A binder at this site on human probable mitochondrial arginine--tRNA ligase had to reconcile two kinds of chemistry. Nonpolar side chains, which favor burial, lay close to charged and polar ones, which need new partners when they give up water.

Target sequence: MQFGLLGTGFQLFGYEEKLQSNPLQHLFEVYVQVNKEAADDKSVAKAAQEFFQRLELGDVQALSLWQKFRDLSIEEYIRVYKRLGVYFDEYSGESFYREKSQEILQLL

Starting nanobody: EVQLVESGGGLVQAGESLRLSCAASGSTFSFSLMGWYRQPPGKQREGVAAIFKSGSIWYAESVKGRFAISKANAKNTVYLQMNSLRPEDTAVYYCKVLIYFDRYWGQGTQVTVSS

A model of the two together, with the target as the first chain:
Amino acid sequence: MQFGLLGTGFQLFGYEEKLQSNPLQHLFEVYVQVNKEAADDKSVAKAAQEFFQRLELGDVQALSLWQKFRDLSIEEYIRVYKRLGVYFDEYSGESFYREKSQEILQLL
Amino acid sequence: EVQLVESGGGLVQAGESLRLSCAASGSTFSFSLMGWYRQPPGKQREGVAAIFKSGSIWYAESVKGRFAISKANAKNTVYLQMNSLRPEDTAVYYCKVLIYFDRYWGQGTQVTVSS
């Protein structure tokens, strides 16, 4: 599981507006799509490997993008869970949002 | 709707060159990836070369040094220059374009390289 896939996926499929307004949902969609694309396209898989190498080497642009994803995602997660905490036991549907959110947060 | 028009395929002898073109038509687009993929007879489709919006280029190991991908942004066109062609380069060549979550394929153009 590679941070490189998420970075490359955003470069291919990402919308900045959606990242700002709904970062967890959008990053999950991007992550799913880039995994599909990389499975069928070696050029995308190679790009993800190279993005990960940039992160390992401390590339400022790659680190800045990763920090942005992380900060926006954590802020949204805290905000959403504060609002849903009162209804947590009454709604089973929130588990889908929590599962998607946890998957993205574990990658960051 | 994006339409991809491929051209430049044909029958050539080993050692010769061909240049493939893929023109994307439709509204103004920002392409995330444009690339060439091929399906040899009896085999699965495989990647040949791709160029990313950033300008980064990928080549399959089997074509490095012989093939060159390029694009003309003003024409929404990607090219594949294929030099020193070999019989194993025989395949249907497809153009692929990514525009965000949308993926487009061309109809394919036949390249046949005889000994």

All structures and binding outcomes here were computed, and none was measured. Numbering runs sequentially along each chain, without an antibody scheme, and every mutation is in the binder.

## Design 1: S32Y and W58S

S32 in CDR1 hydrogen-bonded to the backbone of target L12, while W58 in CDR2 lay against target K42, S43 and K46. According to the model, S32Y with W58S likely diminished binding greatly. No reliable pose emerged. Crowding at position 32 or lost surface at 58 could each have been responsible.

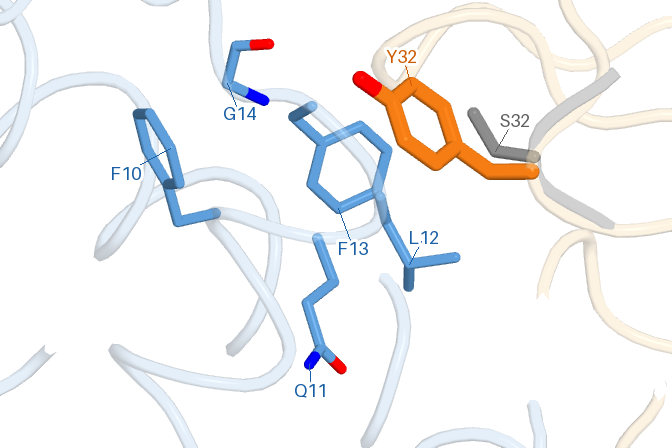
S32Y overlaid on the earlier pose near target residues F10 to G14, with the old side chain gray, the new one orange and the target blue. Throughout, dashed lines are the polar contacts of just the one model drawn; a bond that most other predictions lack is treated as absent in the text.

## Design 2: S32D and F101M

S32D put a charge beside the backbone of target L12, and F101M replaced a CDR3 ring touching target F13, Y15, E29, V30 and Q33. Predicted direction of binding: sharply downward. The binder could not be placed with confidence, perhaps because burying aspartate was costly or the ring was missed.

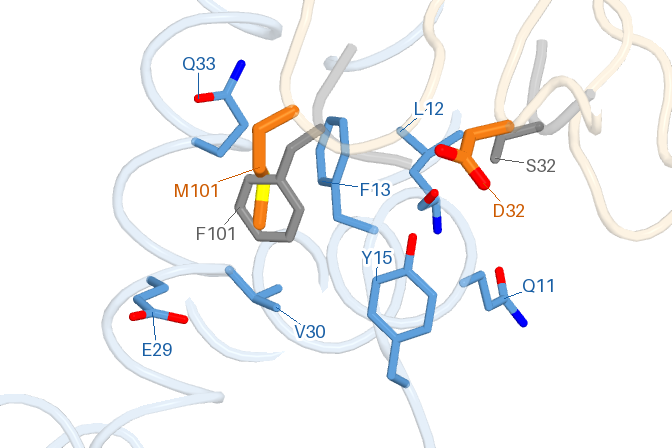
S32D and F101M with target L12, F13, Y15 and Q33.

## Design 3: A50Y and W58Y

A50Y enlarged a CDR2 residue that grazed target S43, while W58Y shrank the ring against target K42, S43 and K46. The modelled grip loosened greatly, leaving no dependable pose from which to separate the two effects.

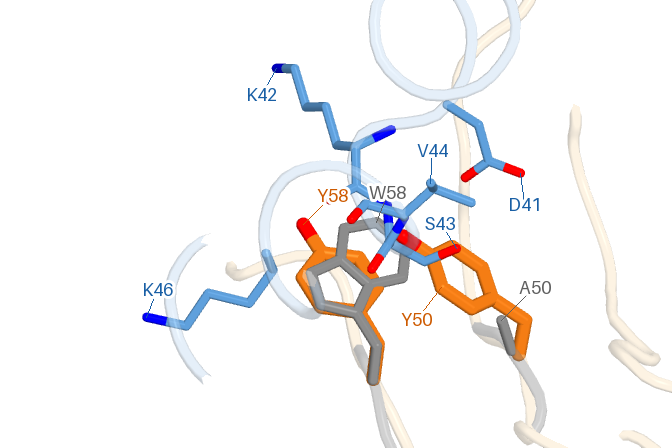
A50Y and W58Y overlaid on the earlier pose near target K42, S43 and K46.

## Design 4: W58Q

W58Q alone removed the indole lying along target K42, S43 and K46. The variant was predicted to bind far worse than the running best, still the starting nanobody. Its placement was uncertain, but glutamine probably could not replace tryptophan's broad face against this helix.

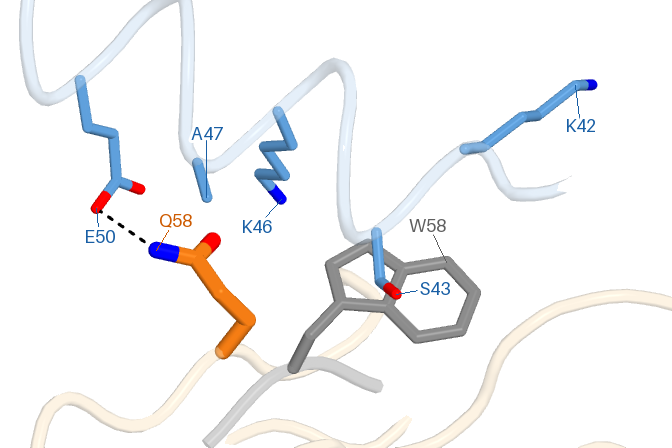
W58Q with target K42, S43, K46, A47 and E50.

## Design 5: Y100I

Y100I put a branched aliphatic side chain where a CDR3 tyrosine had covered target F13, G14 and Y15. The model suggested much weaker binding and found no convincing arrangement. The starting pose may have depended on that ring, or tolerated branching poorly.

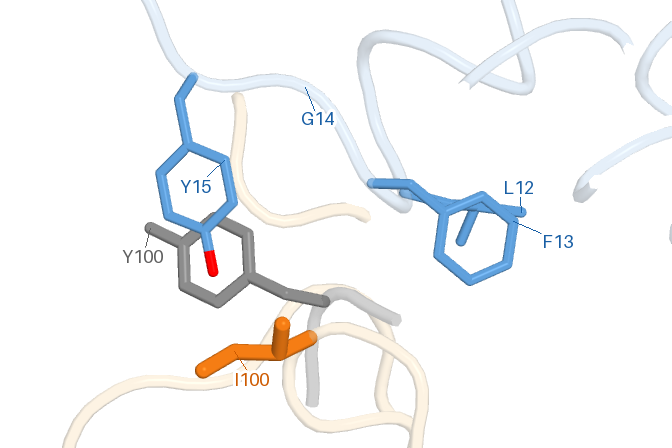
Y100I with target L12, F13, G14 and Y15.

## Design 6: A50H and I99Q

A50H replaced the alanine that scarcely reached target S43, and I99Q changed a CDR3 residue with no steady target contact. Predicted direction of binding: upward. Both mutations entered the running best.

H50 hydrogen-bonded to target S43, while Q99 still had no steady partner. The pose also shifted. Binder S32 gained target F13, binder F52 reached target Q11, and binder K53 formed a backbone-to-backbone hydrogen bond with that glutamine. Binder F52, W58 and Y100 lost contact with target S43, K42 and G14, respectively. The histidine's bond plausibly helped, although neither mutation was tested alone.

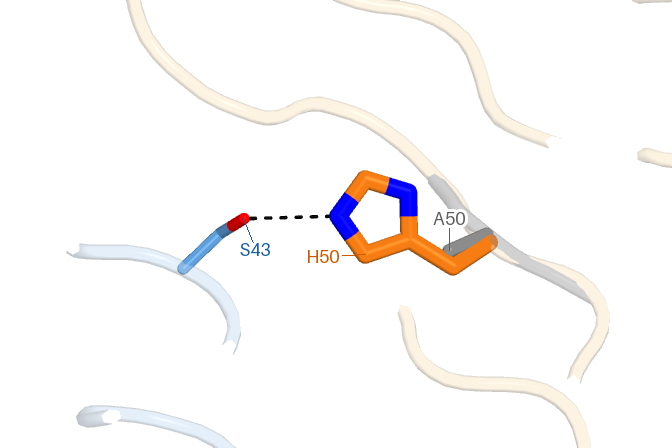
A50H beside target S43, with the old binder overlaid on the new pose.

## Design 7: L33Q and F101Y

Binder L33 only brushed target L12 and V44, and binder F101 now hardly reached target Q33. With L33Q and F101Y, the computed grip became much looser. Binder Q33 rested on target L12 and binder Y101 on target F13 and Q33, but binder K53 lost target L12. A polar amide may have been a poor neighbor for that leucine.

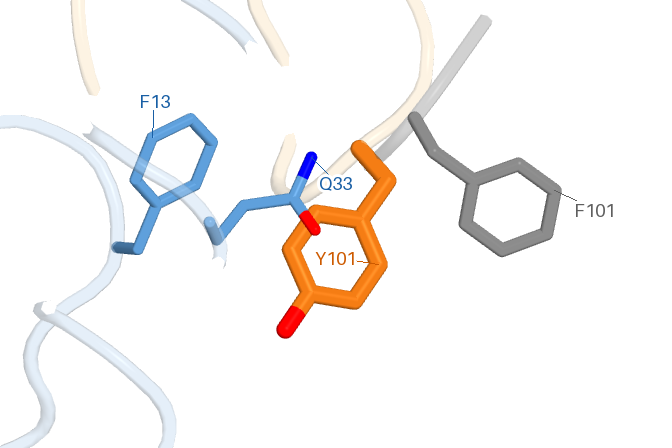
F101Y with target F13 and Q33.

## Design 8: R103H

R103H replaced a CDR3 arginine that formed salt bridges with target E37 and D40. Predicted binding fell far below that of the running best, with no trustworthy pose. Histidine, shorter and mostly neutral, probably could not serve both carboxylates.

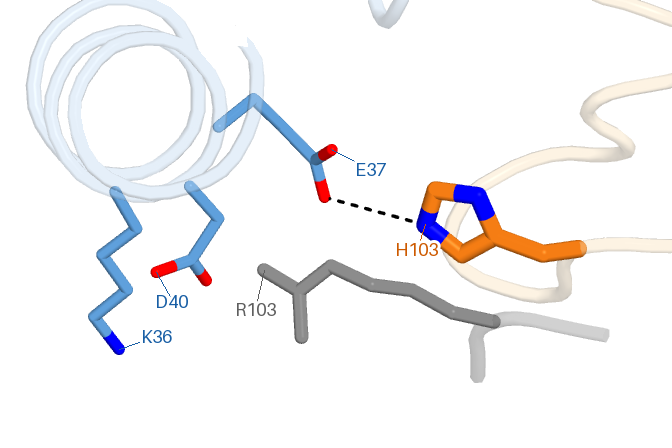
R103H with target K36, E37 and D40.

## Design 9: K53Y and Y100T

Binder K53 bonded to the backbones of target Q11 and G14 and lay across L12 and F13 between them. Binder Y100 only skimmed target F13 and Q33. By the model's account, K53Y with Y100T likely weakened binding severely. The pose was unresolved, though the lysine's richer contacts made its loss the likelier cause.

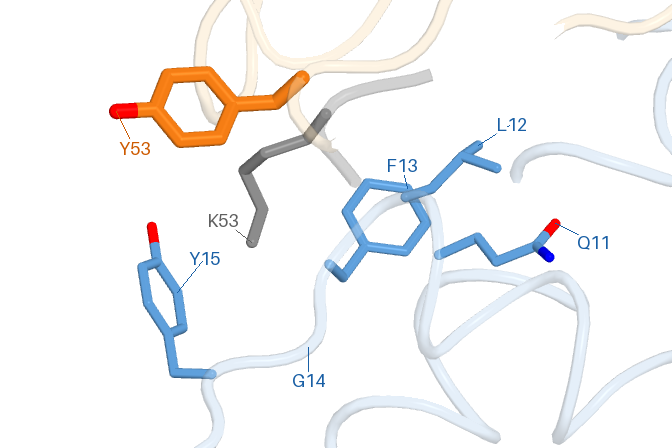
K53Y overlaid on the earlier pose near target residues Q11 to Y15.

## Design 10: F52L

F52L shortened a CDR2 side chain that rested on target Q11, L12 and A47. Expected direction of binding: steeply downward. No reliable pose remained. Hydrophobicity alone seemed insufficient, and leucine's reach or branched shape may have fitted badly.

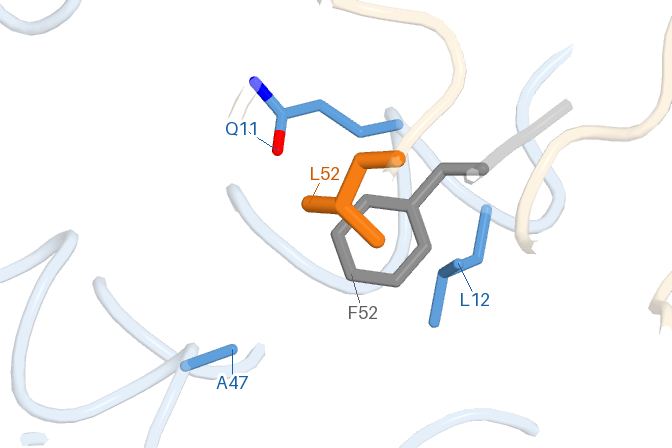
F52L with target Q11, L12 and A47.

## Design 11: L33P

L33P introduced proline where leucine had lightly touched target L12 and V44. The predicted grip slackened greatly. Binder P33 and L98 settled on target L12, and binder K53 on target Q11, but binder S32 lost its backbone hydrogen bond and its packing on target L12 and F13. Proline's constrained backbone probably displaced its neighbor.

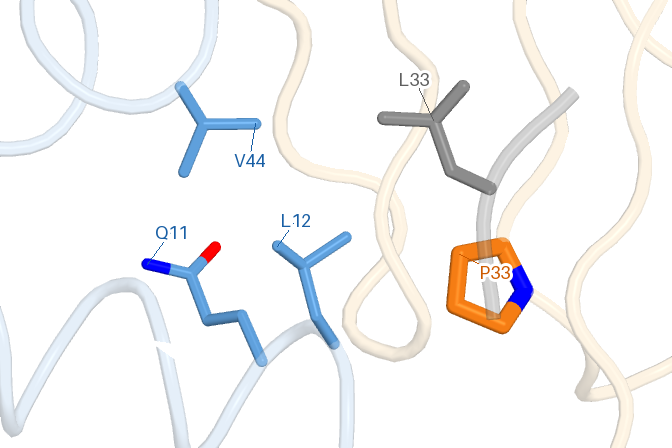
L33P with target Q11, L12 and V44.

## Design 12: F101Y

F101Y, this time alone, added a hydroxyl to the ring that grazed target Q33. The variant was predicted to bind better than the running best and replaced it. Y101 packed against target Q33 and hydrogen-bonded to it, and binder L33 closed onto target L12. The hydroxyl probably suited the glutamine's amide. Since design 7 differed only by L33Q, that mutation accounted for the earlier loss.

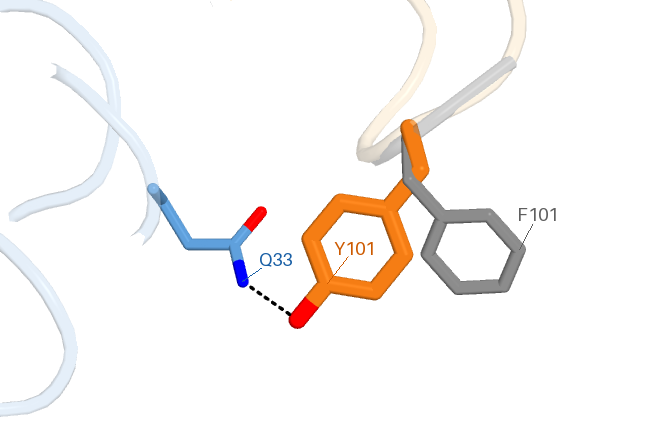
F101Y beside target Q33.

## Design 13: S32T and K53N

S32T and K53N altered two residues that together held the target backbone at Q11, L12 and G14 and covered target F13. The model pointed to greatly diminished binding and gave no secure placement. Threonine's extra methyl may have crowded the site, or asparagine may have been too short.

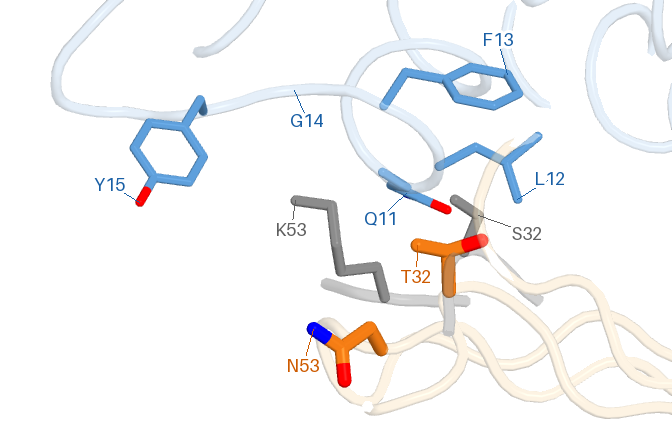
S32T and K53N with target residues Q11 to Y15.

## Design 14: F52M and S56E

F52M replaced the ring on target Q11 and L12, and S56E replaced a CDR2 serine hydrogen-bonded to target Q11. Computed direction of binding: upward. Both mutations were carried forward.

M52 kept the ring's partners and added target T8. E56 gave up the hydrogen bond but stayed against target Q11 and formed a salt bridge with target R54. The binder's framework Y37 also gained a hydrogen bond to target S43. Long, flexible methionine may have fitted where leucine had not, and the charge pair may have helped, but their shares remained unknown.

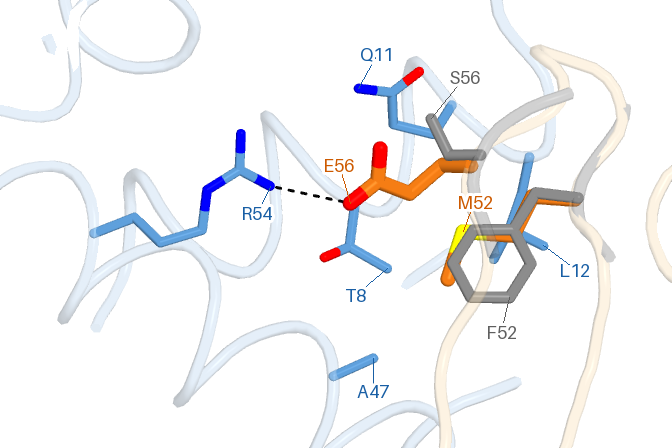
F52M and S56E with target T8, Q11, L12 and R54.

## Design 15: S54T and L98E

Binder S54 paired backbone to backbone with target Q11, and binder L98 lay on target F13 and E37. With S54T and L98E, the modelled grip loosened drastically and the pose became uncertain. A carboxylate beside target E37 was probably repelled, though threonine could also have contributed.

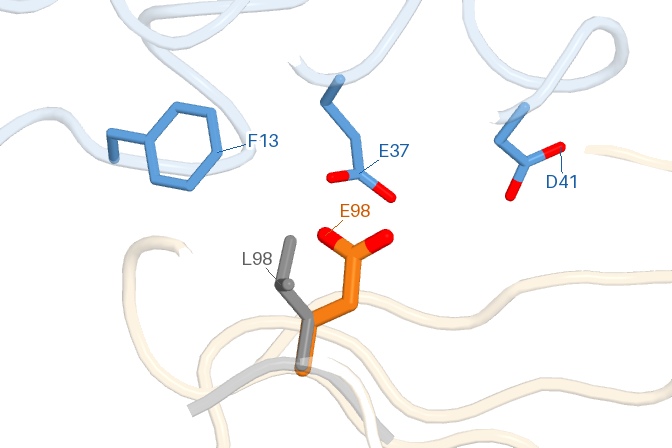
L98E overlaid on the earlier pose near target F13, E37 and D41.

## Design 16: M52W and S54Y

M52W enlarged the residue on target T8, Q11 and L12, and S54Y enlarged the one bonded to the backbone of target Q11. The prediction put binding below that of the running best. W52 added target A47, and Y54 bonded to the backbone of target G14. However, binder positions 53 and 54 lost their backbone bonds to target Q11, binder K53 left target F13, and binder Y37 lost its bond to target S43. The added bulk apparently disturbed more than it supplied.

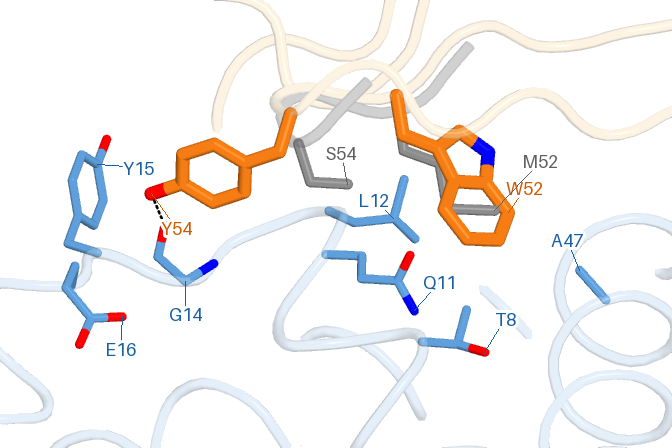
M52W and S54Y with target T8, Q11, L12, G14 and A47.

## Design 17: H50A and Y100R

H50A removed the hydrogen bond to target S43, and Y100R replaced a ring now resting on target Q33. From the model, the pair likely reduced binding greatly, with no credible pose. This fitted a useful role for H50, although arginine might also have done harm.

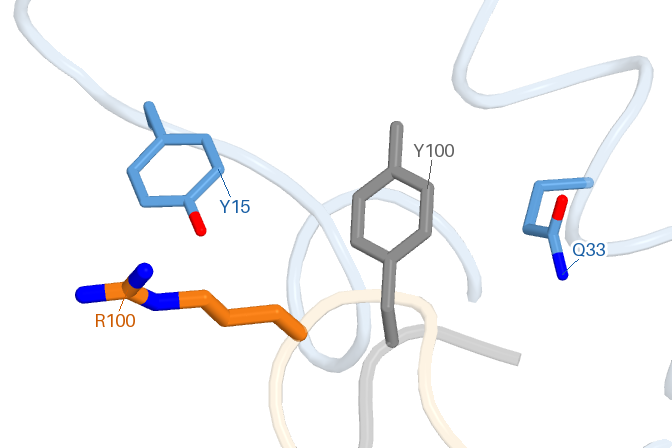
Y100R with target Y15 and Q33.

## Design 18: S30P and Y100S

S30P changed a CDR1 residue without a steady target partner, and Y100S removed the ring against target Q33. Predicted change in binding: essentially none, so the running best stayed. P30 made no lasting contact, and S100 merely brushed target F13. Position 100 seemed to matter less than in design 5, perhaps because the pose had shifted.

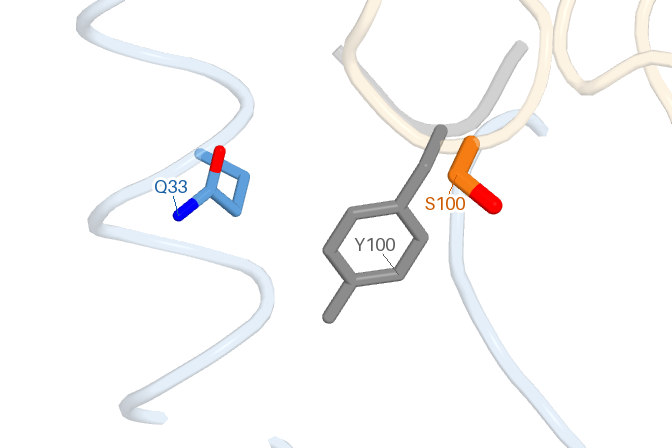
Y100S beside target Q33.

## Design 19: S32N and Y100N

S32N replaced the serine that bonded to the backbone of target L12 and touched target F13, while Y100N took the ring off target Q33. The expected grip neither tightened nor loosened appreciably, and neither mutation was kept. N32 preserved both interactions, whereas N100 had no steady contact. Asparagine apparently could do serine's job at position 32.

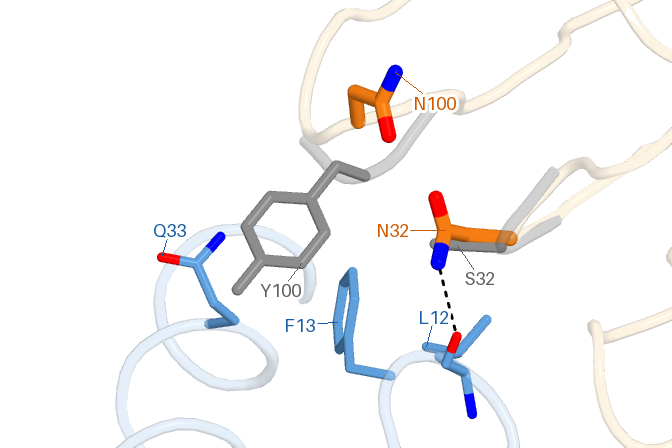
S32N and Y100N with target L12, F13 and Q33.

## What the target favored

Design 14 was the best overall. It carried A50H, F52M, S56E, I99Q and F101Y and was predicted, with a confident interface, to bind far better than the start.

Final sequence: EVQLVESGGGLVQAGESLRLSCAASGSTFSFSLMGWYRQPPGKQREGVAHIMKSGEIWYAESVKGRFAISKANAKNTVYLQMNSLRPEDTAVYYCKVLQYYDRYWGQGTQVTVSS

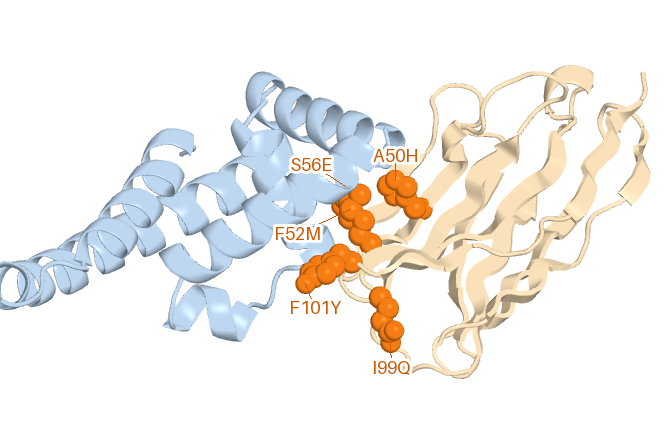
The final complex, with the target pale blue, the binder pale orange and side chains that differ from the start as orange spheres.

The predictions favored a binder that hydrogen-bonded to the target backbone at Q11, L12 and G14 while covering target L12 and F13. On the binder, this meant neutral serine or asparagine at 32, leucine at 33 and 98, methionine or phenylalanine at 52, and retention of K53 and S54.

Around that center they favored complementary charges, with binder K96 and R103 facing target E37, D40 and D41, and binder E56 facing target R54. Polar rings completed the interface: binder Y37 and H50 bonded to target S43, binder W58 lay along the same helix and bonded to target E50, and binder Y101 rested on target Q33. In the final pose, binder position 100 tolerated small polar residues.

The predictions argued directly against glutamine or proline at binder position 33, leucine at 52, glutamine at 58 and histidine at 103. Less certainly, because the mutations came in pairs, they disfavored an acid at 98 and added bulk across positions 52 to 54.